# Shaping a minibinder against a bacterial antitoxin

Our target is the antitoxin Xre/MbcA/ParS-like toxin-binding domain-containing protein from Pseudomonadota.

Here is the target sequence: MQFATVQPVLARSDLPVITDEEAAALARTTVNLFRGWELTDAEARTLLGDMAQRTWARWKTGDIGRIDRDLRARMAILMGIHKALRYLFADPARGYAWIRKPNAAFAGRSALDVMLRGEITDLIDLRAYLDAERGAW

And here is the starting minibinder, 86 residues long: GDELRRELEDLLAEPRSGGNERAVYVVEEMLDFWDIARAFARAGDLSPEELREVEEELREAIELLRRDPESSSVSSLIRLLFEDFF

In silico complex, binder last:
Amino acid sequence: MQFATVQPVLARSDLPVITDEEAAALARTTVNLFRGWELTDAEARTLLGDMAQRTWARWKTGDIGRIDRDLRARMAILMGIHKALRYLFADPARGYAWIRKPNAAFAGRSALDVMLRGEITDLIDLRAYLDAERGAW
Amino acid sequence: GDELRRELEDLLAEPRSGGNERAVYVVEEMLDFWDIARAFARAGDLSPEELREVEEELREAIELLRRDPESSSVSSLIRLLFEDFF
Repeated sequence: MQFATVQPVLARSDLPVITDEEAAALARTTVNLFRGWELTDAEARTLLGDMAQRTWARWKTGDIGRIDRDLRARMAILMGIHKALRYLFADPARGYAWIRKPNAAFAGRSALDVMLRGEITDLIDLRAYLDAERGAW
Repeated sequence: GDELRRELEDLLAEPRSGGNERAVYVVEEMLDFWDIARAFARAGDLSPEELREVEEELREAIELLRRDPESSSVSSLIRLLFEDFF
């Protein structure tokens, strides 16, 4: 299977614009992704920009409300990280394990530790790292 | 793109009024799949060719569901396709 090189980095001013329907679908999928990554509620909320505990609880039941631009951008980048991991690891469980392993590229921190710093630029940086690992195919 | 989404929404009208929860669930999964594919394409994480392939597969799934609204094989197909693309 051949994979075309994907744009690896989004500048803050170039964050993707998605529709209300697309955002709601991404929110539902993000809940499932985080379940597969075995994130705690606190970790999930941090990755989503310090989402309120009550809002996150509602998302887990499928009750998706208004989704602002920052949250849409975060979800889009997180889905891109997921897609990159699915490409790099034939067994999804190995990708899930990888995000928690200490990594010299992150000064001994895990990819999850990088994401848990909580800034959208941390997500963008991880995505860029994964794009580089996929190389030119 | 919008045409496929409208077709999927039209497909929901029959099973909702008939109480066919399985068919409603399958079509709702296809709607989410399509919306996710479009979001990925906007972000540059799905090529135009890949987006076209998703649309083609979803249209085939729609035809299968129209012929057999209770089909468990369509639900299985949608899950496999989603994992192929995401």

Every structure and binding outcome we discuss comes from a prediction model, and none has been measured.

## Helix 2 and the loop that follows it

We begin with three replacements in the binder: D to E at position 32, R to F at position 38, and E to W at position 83. On helix 2, D32 rests against target A25 and forms a salt bridge with target R28, while R38 pairs with target E22. On helix 4, E83 has a backbone hydrogen bond with target R86. Against the reference, meaning our best design so far, the variant loses on predicted affinity. The model cannot place it reliably, and we cannot tell which replacement is responsible. We keep the starting design.

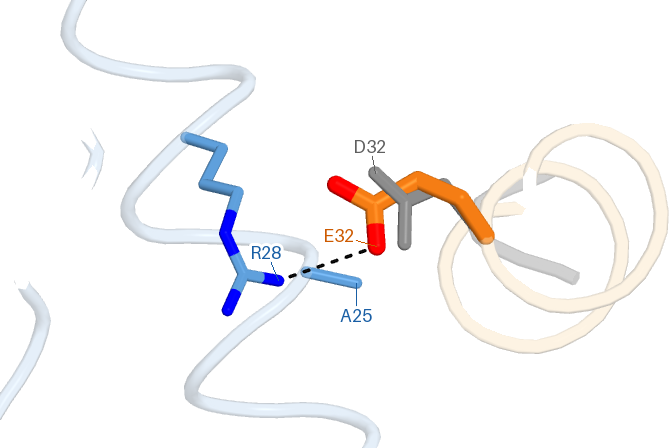
D to E at binder position 32 near target A25 and R28, with the old side chain gray, the new one orange and target residues blue. These views use one predicted model apiece and draw its polar contacts as dashes; the text counts only contacts that most of the models share.

Next comes D to W at position 45, in the loop after helix 2, where the aspartate pairs with target R127. The prediction is a decline in affinity from the reference. No dependable bound structure emerges. The large indole ring may be hard to accommodate here, and the aspartate stays.

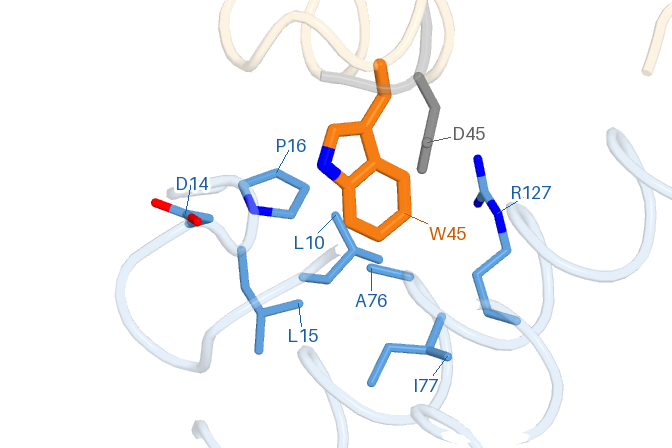
D to W at binder position 45, with target residues including L10, P16 and R127.

Now take A to F at position 39, where the small helix 2 side chain lies against target E22 and L26. We would expect this variant to bind far more tightly than the reference. The ring reaches target P16, I18 and A76 while still touching E22, so it probably fills a largely nonpolar hollow that a methyl group leaves empty. Nearby, binder R42 gains a hydrogen bond to the backbone of target V17, and binder D45 and L46 engage target K83, although binder R5 and D35 loosen their contacts. The F39 design becomes the reference.

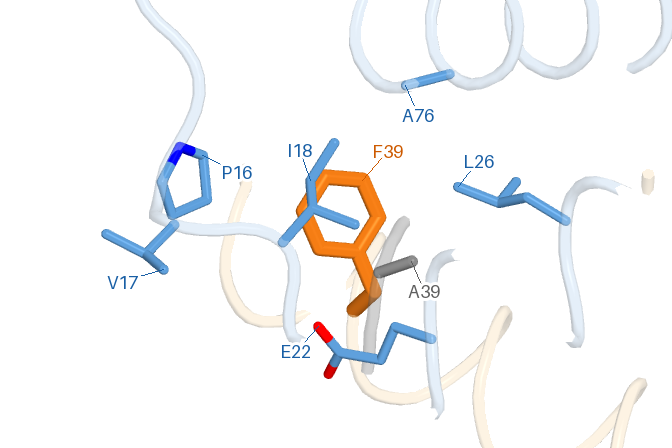
A to F at binder position 39, among target P16, V17, I18, E22, L26 and A76.

We return to D to E at position 32, this time alone. Recall that the aspartate touches target A25 and pairs with target R28. The replacement makes for a far worse binder in the prediction, with no trustworthy placement on the target. The charge is the same and the side chain is just one methylene longer, which suggests that this site is particular about reach and geometry. We keep D32.

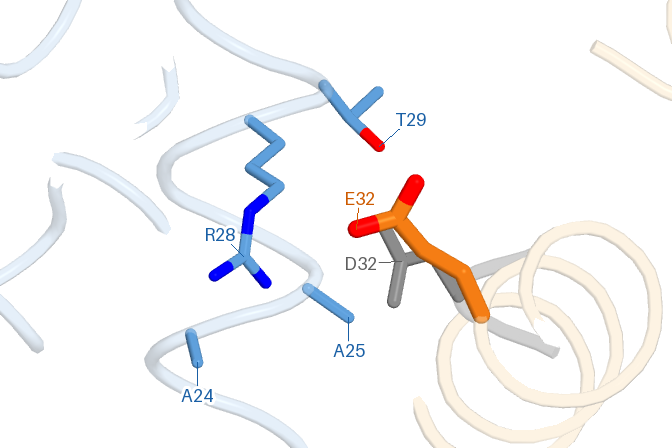
D to E at binder position 32, beside target A24, A25, R28 and T29.

One helical turn along, we try I to L at position 36, which sits against target A25, L26 and T29. This replacement reduces predicted affinity. Leucine touches the same residues, so the contacts do not explain the loss. Perhaps isoleucine's branching fits the surface better, and we retain it.

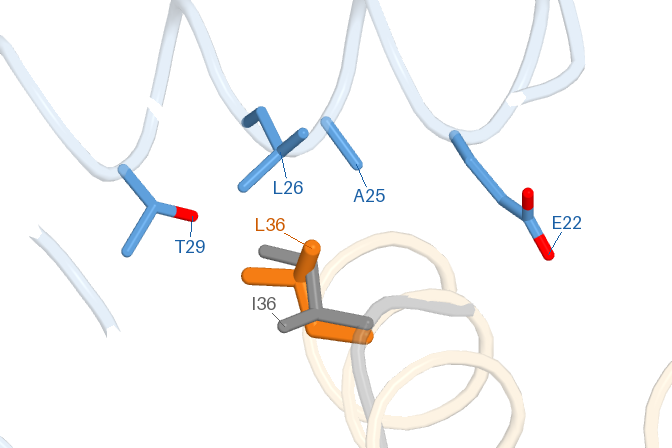
I to L at binder position 36, facing target E22, A25, L26 and T29.

## Around the target's charged and polar side chains

Over on helix 1, the next step is R to E at position 5. In the reference, this arginine only grazes target E21. The variant loses to the reference on computed affinity. Although binder F40 picks up a contact with target G80, the new glutamate puts a negative charge beside target E21, and repulsion is the likely cost. R5 stays.

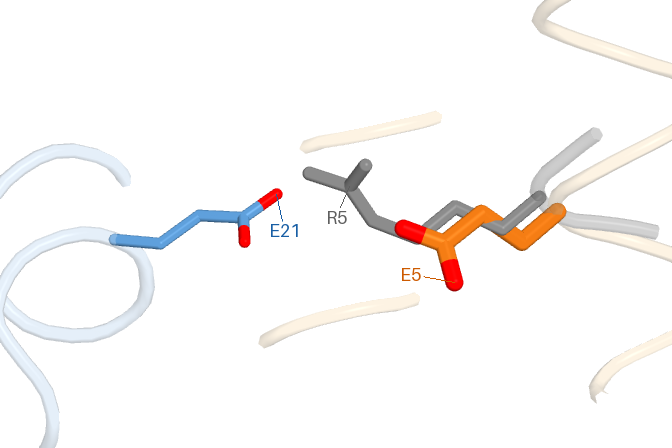
R to E at binder position 5, next to target E21.

Back in the loop, consider D to E at position 45. The aspartate now has a backbone hydrogen bond with target K83 as well as its salt bridge to target R127. Predicted affinity shows no real departure from the reference. Glutamate keeps both interactions and reaches target L10, while binder E83 loses touch with target P92. The loop seems able to absorb the extra length, but the reference stands.

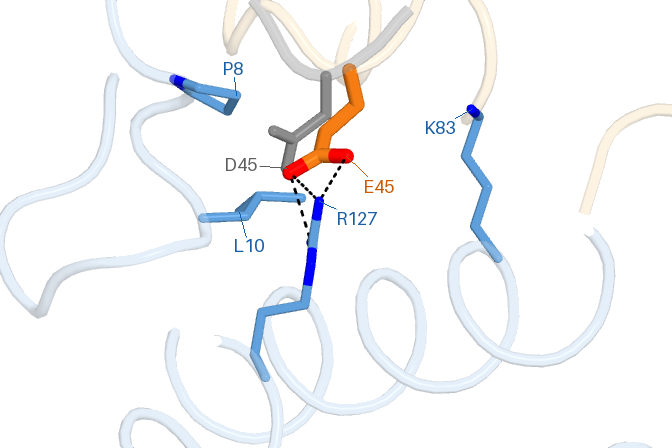
D to E at binder position 45, with target P8, L10, K83 and R127.

What about R to F at position 42? This helix 2 arginine pairs with target E22 and donates a hydrogen bond to the backbone of target V17. We would expect the variant to bind far more weakly than the reference. The model finds no convincing way to dock it, plausibly because a phenyl ring can supply neither polar interaction. We hold on to R42.

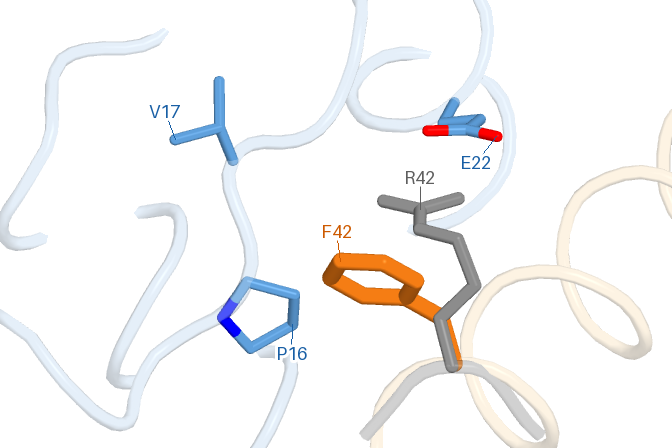
R to F at binder position 42, near target P16, V17 and E22.

Toward the other end of helix 2 comes Y to W at position 25, where tyrosine just brushes target N32. In the prediction, this makes for an essentially unchanged binder. Tryptophan finds no lasting contact, and presumably there is little to lose at this edge. We leave the tyrosine in place.

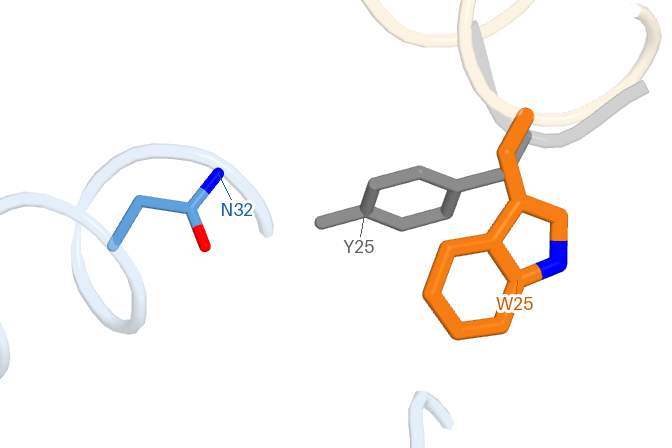
Y to W at binder position 25, with target N32.

The next step is D to I at position 35, where the helix 2 aspartate lightly skims target E21, E22 and A25. The replacement enhances predicted affinity. Isoleucine settles against those same residues, although binder L46 slips away from target K83. The likely benefit is twofold: we remove a negative charge beside the target's glutamates, and we offer their methylene groups a nonpolar partner. I35 joins F39 in the reference.

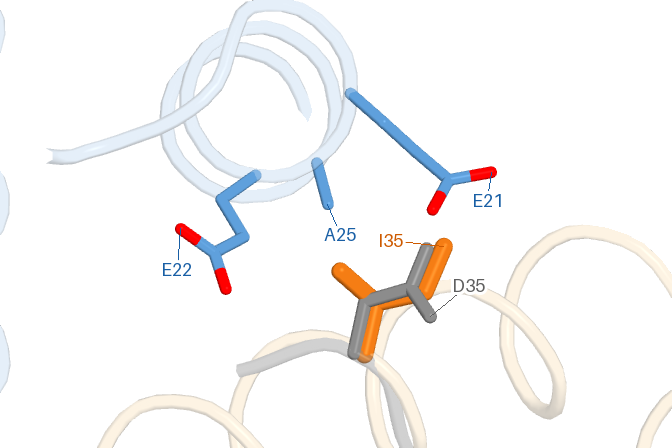
D to I at binder position 35, facing target E21, E22 and A25.

## The C-terminal end and helix 2

Now we combine F to M at position 33, F to Y at position 82, and F to L at position 86. Binder F33 makes glancing contact with target T29. Binder F82, on helix 4, lies against target T29, L33, M79 and H82, and both it and the terminal F86 have backbone hydrogen bonds with that histidine. The variant roughly ties with the reference on predicted affinity.

Binder Y82 now leans on target N32 and hydrogen bonds to its backbone, while M33 and L86 find no stable partner. Binder L46 regains target K83, and binder E83 adds a backbone hydrogen bond with target H82. Gains and losses may cancel, and we carry none of these replacements forward.

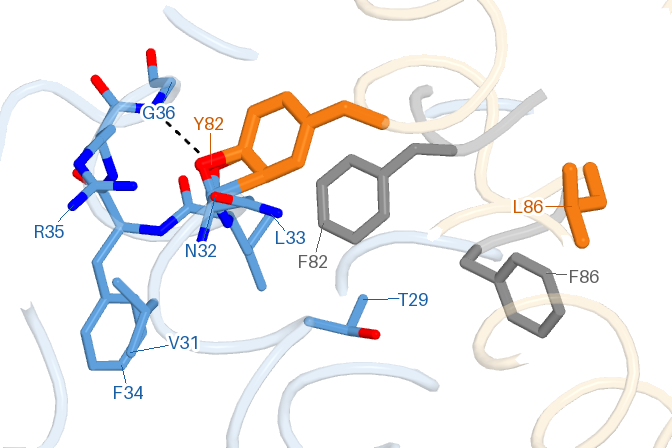
F to Y at binder position 82 and F to L at position 86 near target T29, N32 and L33, with the old binder laid onto the new pose.

Another combination is E to Q at position 28, A to L at position 43, and F to L at position 86. Binder E28 has no regular target partner, A43 touches target P16, and F86 has its backbone bond with target H82. The affinity forecast is about level with the reference. Binder Q28 now meets target R28, and both leucines preserve the old contacts, but binder F39 loses target P16. This looks like an even trade, and the reference is unchanged.

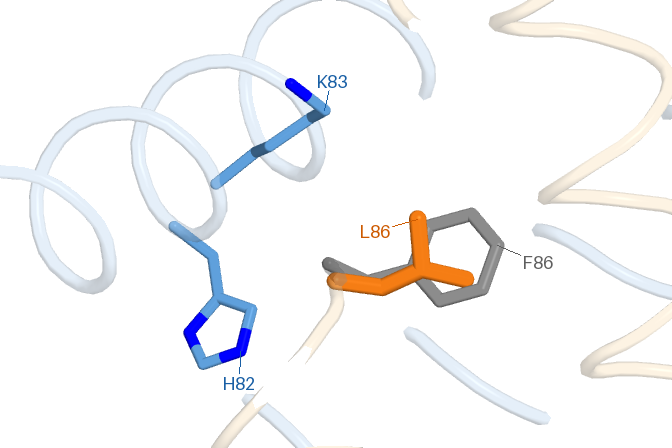
F to L at binder position 86, beside target H82 and K83.

Within helix 2, we try D to Y at position 32, F to Q at position 33, and I to G at position 36. Between them, D32 and I36 cover target A25, L26, R28 and T29, and F33 grazes that threonine. We would expect far weaker binding than with the reference. No reliable complex is predicted. Tyrosine gives up the charge, while glycine removes a packing side chain and tends to destabilize helices. Any of the three replacements could contribute, and we drop them all.

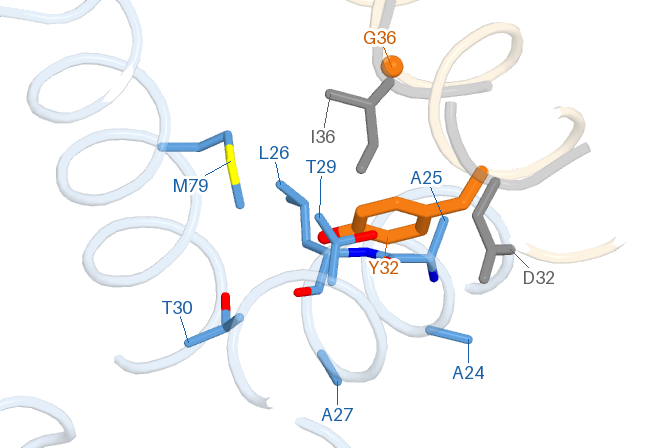
D to Y at binder position 32 and I to G at position 36 near target A25, L26 and T29, with the variant laid onto the earlier design's pose.

Then we take E to M at position 29, D to K at position 84, and F to L at position 86. Binder E29 and D84 make only faint contact with target N32 and R86, respectively, and F86 has its backbone bond with target H82. Together, the replacements make for a better predicted binder, and all three enter the reference.

Binder L86 now nestles against target N32 and L33 and has a backbone hydrogen bond with target Y96. Binder K84 has one with target R86, while M29 still only grazes target N32. Elsewhere, binder Y25 hydrogen bonds to target N32, F33 meets target T29, and L46 returns to target K83, as binder F82 gives up target T29, L33 and H82. The gain may come from this rearrangement as a whole. We cannot credit any one replacement, especially since L86 also appears in two neutral combinations.

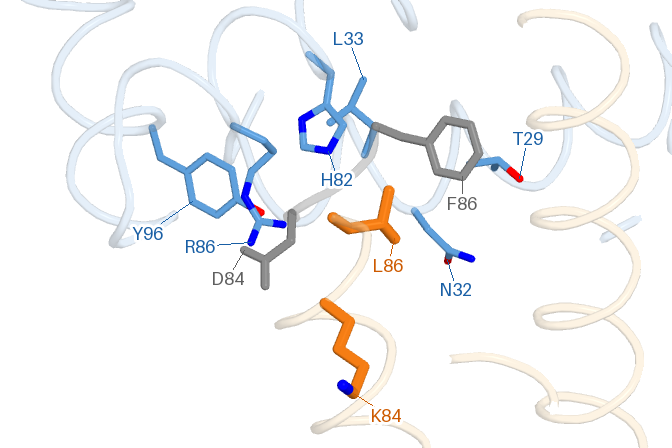
F to L at binder position 86 and D to K at position 84 near target N32, L33, H82, R86 and Y96, with the old binder laid onto the new pose.

## Opposite target R28, K83 and R127

Consider D to F at position 32, where the aspartate still touches target A25 and pairs with target R28. The replacement sharply reduces predicted affinity. The ring lies against both residues, but the salt bridge is gone and the binder shifts. It gains contacts with target L26 and K83, while binder Y25, F33 and I35 lose theirs with target N32, T29 and A25, respectively. Packing apparently cannot stand in for a short, well-placed carboxylate, so D32 stays.

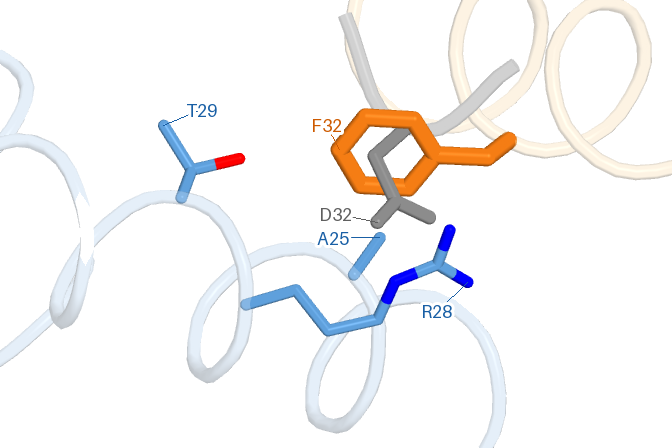
D to F at binder position 32, with target A25, R28 and T29.

In the loop, we try L to M at position 46, where leucine rests on target K83. The variant about ties with the reference on modelled affinity. Methionine makes the same contact, suggesting that either nonpolar side chain can lie along the lysine. We keep leucine.

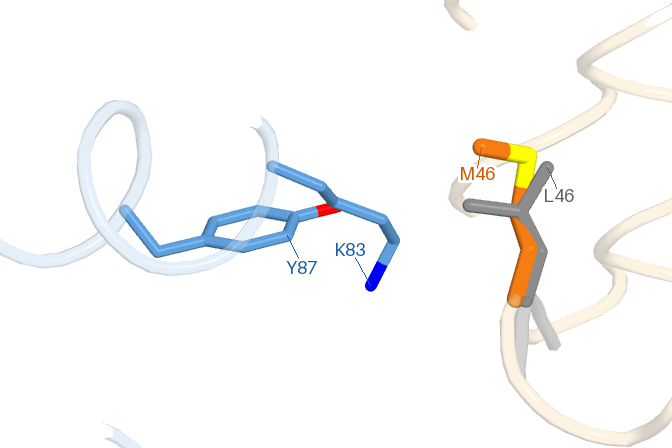
L to M at binder position 46, near target K83 and Y87.

Next door is D to R at position 45. The aspartate touches target L10, has a backbone hydrogen bond with target K83, and pairs with target R127. The prediction shows no appreciable change in affinity from the reference. Yet those interactions disappear, the new arginine sits near the positive charge of target R127, and binder F40 loses target L10. The contacts do not explain the tie, though it suggests that this salt bridge is dispensable in the present design. The reference keeps D45.

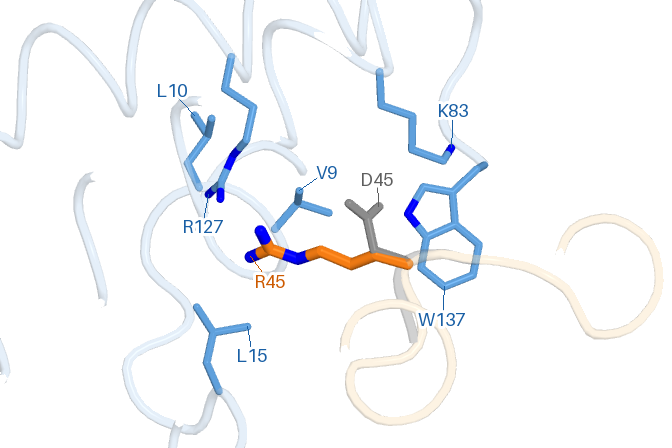
D to R at binder position 45, with target residues including L10, K83 and R127.

## The interface as a whole

Our best design overall carries E to M at position 29, D to I at position 35, A to F at position 39, D to K at position 84, and F to L at position 86. It is predicted to bind far better than the starting design, and its interface is modelled with confidence.

Here is its sequence: GDELRRELEDLLAEPRSGGNERAVYVVEMMLDFWIIARFFARAGDLSPEELREVEEELREAIELLRRDPESSSVSSLIRLLFEKFL

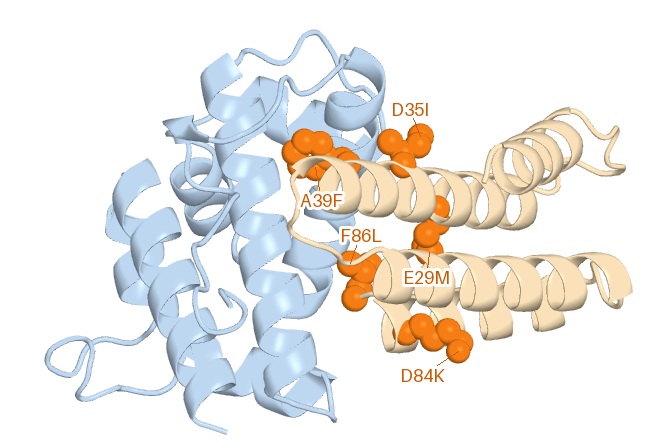
The whole final complex, with the target pale blue, the binder pale orange and side chains that differ from the start as orange spheres.

So what does this target want? The predictions favor an interface carried by binder helix 2, with phenylalanine at 39 reaching toward target P16, I18 and A76, and isoleucines at 35 and 36 lying along the target helix from E21 to T29. They favor bracketing that nonpolar patch with a short aspartate at 32 for target R28 and an arginine at 42 for target E22 and the V17 backbone. Binder M29, K84 and L86 are supported only as a group, while positions 25, 45 and 46 allow some latitude.

The predictions argue against acidic side chains at binder positions 5 and 35, near the target's glutamates. They also disfavor a longer or aromatic side chain at 32, leucine at 36, phenylalanine at 42 and, at least in the starting design, tryptophan at 45.